Side-chain replacements in a minibinder for a NUDIX domain-containing protein

We begin with a 67-residue minibinder that lays two helices across the strands and loops of its target, a NUDIX domain-containing protein.

Here is the target: MSAELNVIGGHLYLERDGMVLLGQRHPDSAYAGGQWHLLAGHVEREPARTCVAREAMEEAKLVVAEEDLALVHTVHLLDHEDAVPRVQLFFRPRRWEGEPRVLEPDKCLRWAWWPVDRLPEPTVPYTRAAIEGIRAGRLYTEIGWERRK

And here is the starting design: GEDDEDGEDDEEETKRKELILYIQAAIQTAEMIVEFLEEGDPKNIKTIAVLTKQLVKLLEEIKALLQ

The structures, and the effect of every replacement, are inferred from computation rather than measured.

Let's follow the binder's first helix. T14, K17, E18, L21 and Y22 meet a patch formed by the target's H26, P27, D28, G34, L109 and R110. Farther along, Q28 and M32 rest on target W114, while E35, F36 and E39 gather around target R118. On the second helix, T47, V50 and L51 cover target M19, Q54 hydrogen-bonds to a target strand, and L58 and E61 reach target R110.

1. We first try E18D, and the predicted result is a large loss of binding against the starting design. Glutamate hydrogen-bonds to target H26 and touches P27 and L109, whereas aspartate keeps only P27. The charge is unchanged, so the shorter reach is the likely problem.

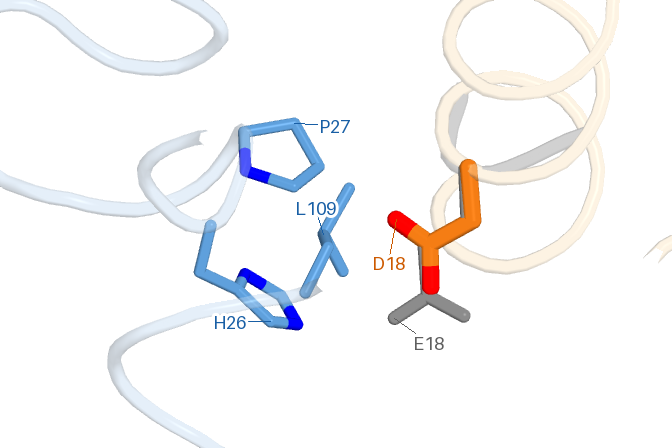
Binder E18D beside target H26, P27 and L109, with the old side chain gray, the new one orange and target residues blue. The close-ups each come from a single predicted structure, whose polar contacts are dashed; the discussion ignores those that don't recur across predictions.

2. Carrying Q28H, the modelled complex appears far less stable than the start. Histidine stays against target W114 and P120 but loses glutamine's contact with E121, including a backbone hydrogen bond. That bond need not be the cause, since a rigid ring may simply fit this space poorly.

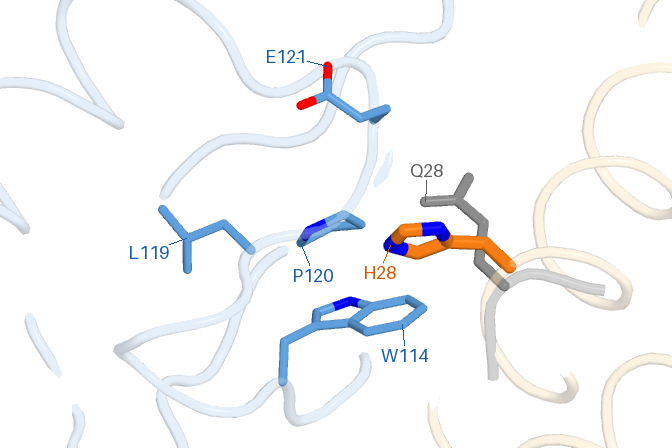
Binder Q28H with target W114, L119, P120 and E121.

3. Modelling suggests that with Q54Y the binder loses a great deal of affinity. On the second helix, glutamine lies against target A112 and hydrogen-bonds to the backbone of W113. Tyrosine cannot be placed reliably, so we can only suspect that its ring is too bulky beside this strand.

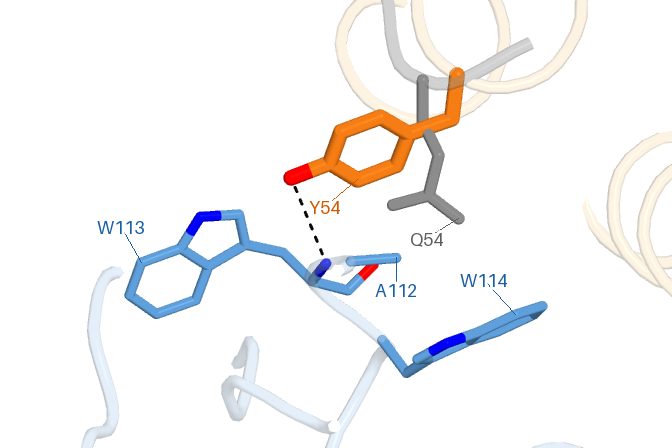
Binder Q54Y with target A112, W113 and W114.

4. The L21H variant's predicted affinity is much lower than that of the start. Leucine nestles among target P27, G34 and L109. Histidine keeps these neighbors and adds Q24, while binder Y22 gains a hydrogen bond to the target's L109 backbone and binder Q54 leans on target W113. Despite the added contacts, a polar ring presumably suits this largely nonpolar patch badly.

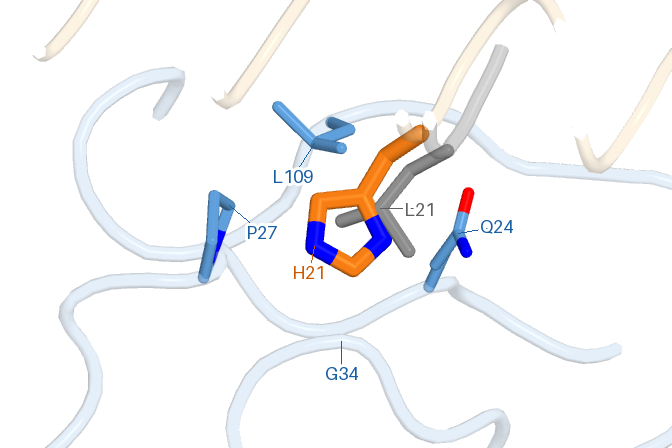
Binder L21H with target Q24, P27, G34 and L109.

5. E18W seems to diminish the computed affinity. Tryptophan lies against target H26 and P27, but without glutamate's hydrogen bond to H26 or its contact with L109. Aspartate gives up the same interactions, which suggests that this position needs both reach and a well-placed acceptor.

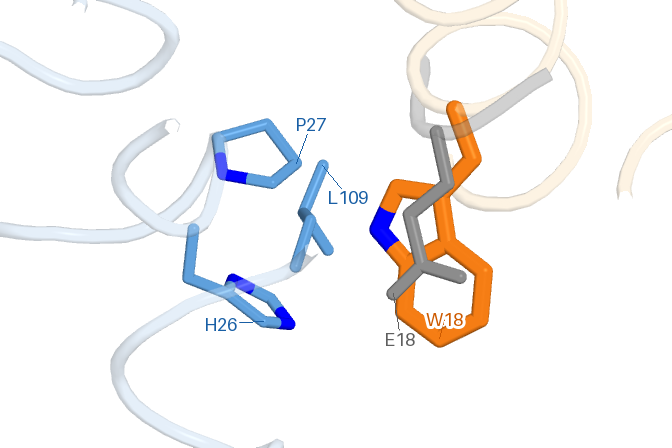
Binder E18W with target H26, P27 and L109.

6. With M32I in place, the binder is expected to bind better. Methionine touches target W114, P115 and R118, and isoleucine keeps W114 and R118. The contacts alone don't explain the gain, though a compact, less flexible side chain may settle there more easily. We carry M32I forward in the best design so far.

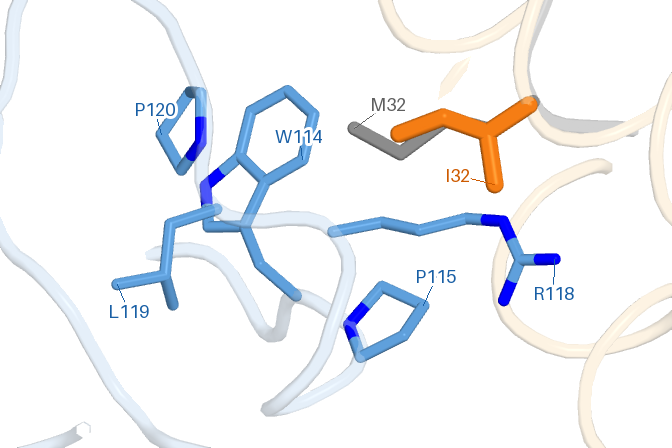
Binder M32I with target W114, P115, R118, L119 and P120.

7. For Q28V, the binding prediction is essentially no change. Valine keeps target W114 and P120 and lets go of E121. Elsewhere, binder Y22 leaves target L109, binder K46 loses a salt bridge to target D17, and binder Q54 loses its bond to target W113. Glutamine's bond to E121 thus looks dispensable, at least alongside I32, pointing to shape as histidine's trouble. We keep Q28.

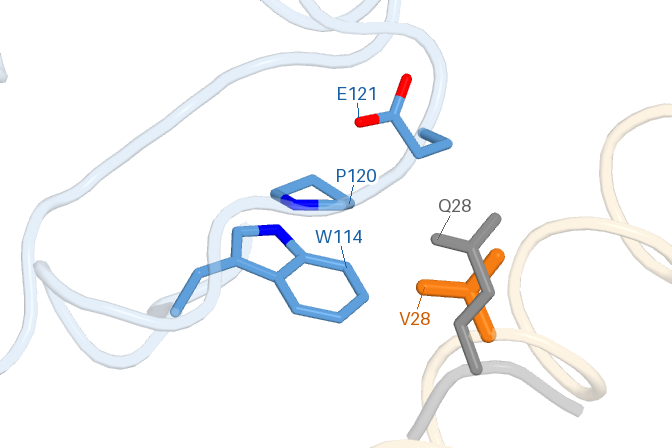
Binder Q28V with target W114, P120 and E121.

8. With L51N, the predicted complex looks much less stable than that of the best design so far. There, this second-helix leucine rests on target M19 and P115. Asparagine's placement is uncertain, but a polar amide is probably a poor partner for those nonpolar side chains.

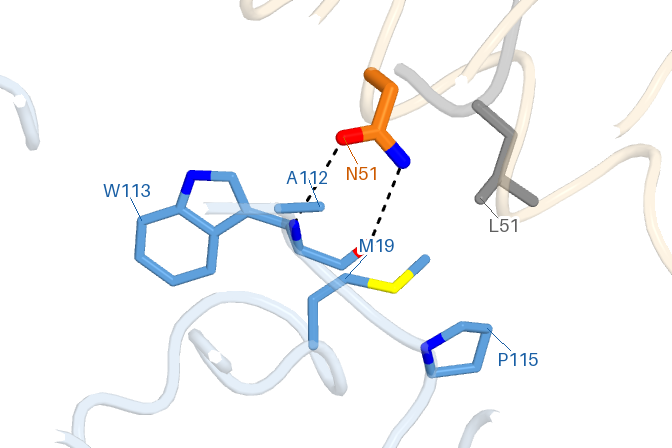
Binder L51N with target M19, A112, W113 and P115.

9. Upon T29A, modelling suggests, the binder loses affinity. Threonine only grazes target W114 from the first helix, while alanine sits against it, and binder Q54 gains contact with target W113. These contacts don't account for the loss.

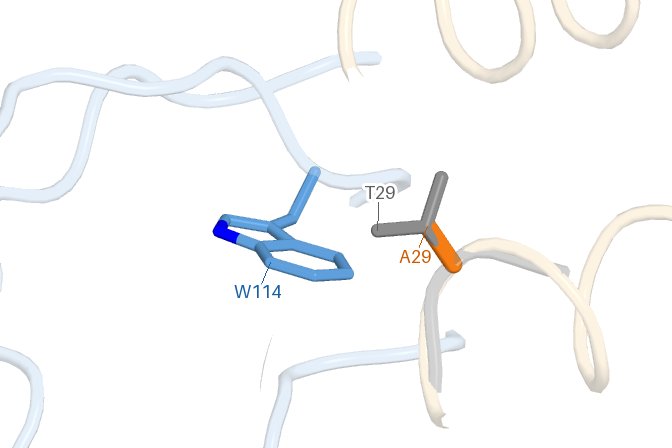
Binder T29A with target W114.

10. The L21Y variant's computed affinity falls far below that of the best design so far. Like histidine, tyrosine adds target Q24 to leucine's neighbors, P27, G34 and L109. Meanwhile binder K17 loses its salt bridge to target D28, and binder Y22 slips off target L109. Both rings fare badly, so the site seems shaped for a smaller, aliphatic group.

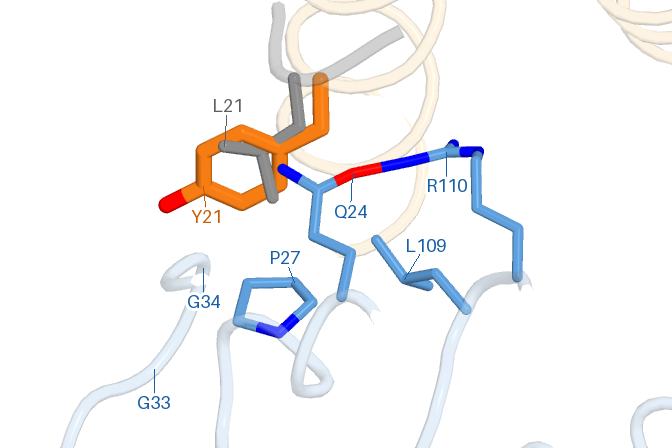
Binder L21Y with target Q24, P27, G34 and L109.

11. A25I is predicted to diminish affinity sharply. Alanine just brushes target W36 and W114, and isoleucine presses on both. Binder L21 and Q54 gain contact with target Q24 and W113 respectively, but binder Q28 comes away from target W114 and P120. The extra bulk may wedge this part of the first helix out of position.

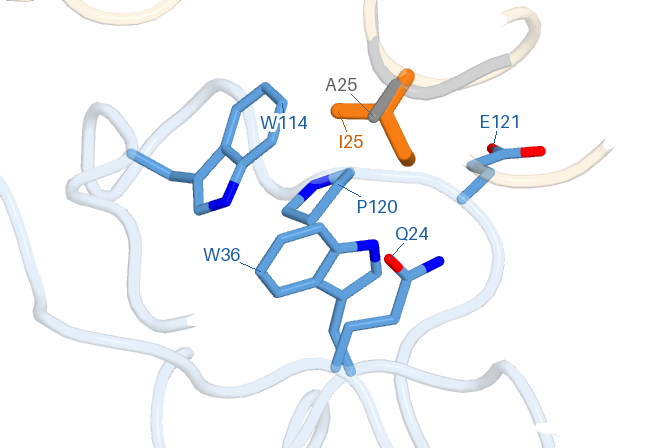
Binder A25I with target Q24, W36, W114, P120 and E121.

12. With E35K in place, the binder is expected to bind about as well as before. Glutamate forms a salt bridge with target R118, which lysine hardly reaches. Perhaps the charge reversal is tolerated because lysine can bend away, leaving the arginine to binder E39. We stay with E35.

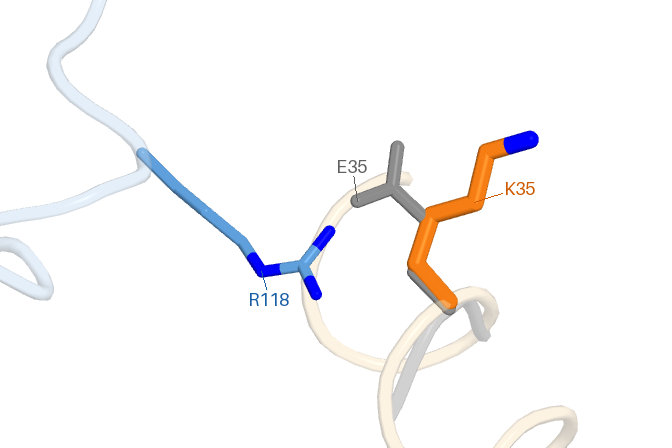
Binder E35K with target R118.

13. For Y22F, the computed verdict on binding is no real change. Phenylalanine rests on target L109 and R110 just as tyrosine does, suggesting that the ring makes the contact and the hydroxyl adds little. Y22 stays.

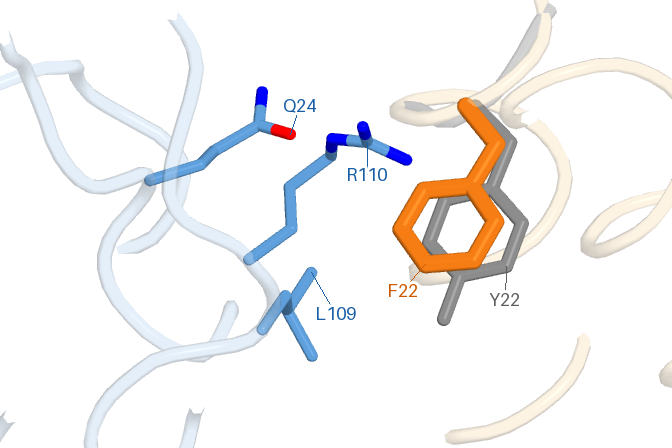
Binder Y22F with target Q24, L109 and R110.

14. When the binder carries F36W, the modelled complex appears far less stable. Phenylalanine touches target P115 and R118, but tryptophan keeps only P115. Binder E39 also loses its salt bridge to R118, and binder V50 parts from target M19. The larger ring probably disturbs the arrangement around the arginine.

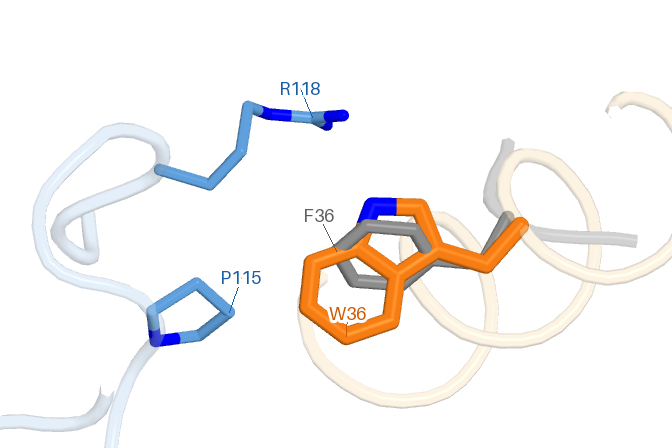
Binder F36W with target P115 and R118.

15. Modelling suggests that E35W costs the binder much of its affinity. Tryptophan lies against target R118 in place of the salt bridge, and binder F36 and E39 both lose their hold on that arginine. Since lysine is tolerated here, displacing these neighbors is a likelier cause than removing the negative charge.

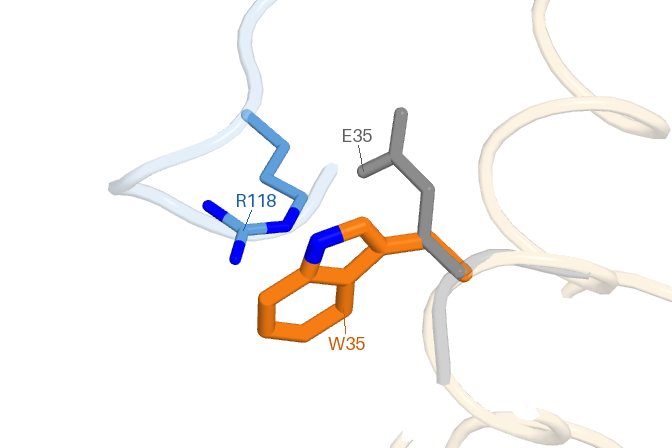
Binder E35W with target R118.

16. The T47N variant's predicted affinity is higher than that of the best design so far. Asparagine keeps threonine's contact with target M19 and adds a hydrogen bond to the backbone of target D17, although binder V50 leaves M19. The amide plausibly ties the second helix to this loop, and we keep it.

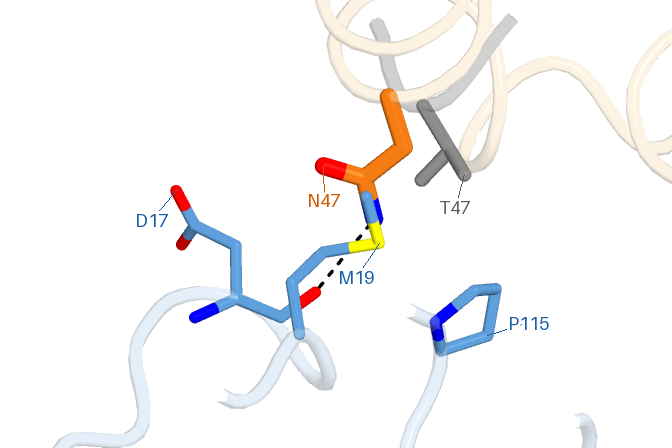
Binder T47N with target D17, M19 and P115.

The best design overall combines M32I and T47N, and it is predicted to bind far better than the start. Its interface is modelled with confidence, and in it binder I32 touches target P115 as well as W114 and R118.

Here is its sequence: GEDDEDGEDDEEETKRKELILYIQAAIQTAEIIVEFLEEGDPKNIKNIAVLTKQLVKLLEEIKALLQ

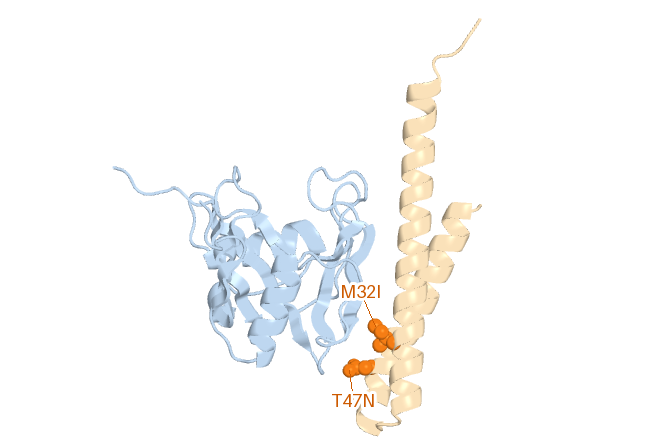
The whole final complex, with the target pale blue, the binder pale orange, and the side chains from M32I and T47N as orange spheres.

So what does this target want from a binder? Around target H26, P27 and L109, the predictions favor a hydrogen-bonding glutamate at binder position 18 and leucine at 21, with either tyrosine or phenylalanine at 22. Around target W114, they favor compact side chains: alanine at 25, glutamine or valine at 28, threonine at 29 and isoleucine at 32. Beside target R118, they favor phenylalanine at 36 with the binder's E39 salt bridge undisturbed, while the charge at 35 seems to matter little. On the second helix, they favor leucine at 51 against target M19, and amides that reach the target's backbone, asparagine at 47 and glutamine at 54.

The predictions argue against shortening or enlarging the side chain at 18, trimming 29, or making 51 polar. Above all, they disfavor added bulk at 21, 25, 28, 35, 36 and 54, even where the larger residue touches more of the target.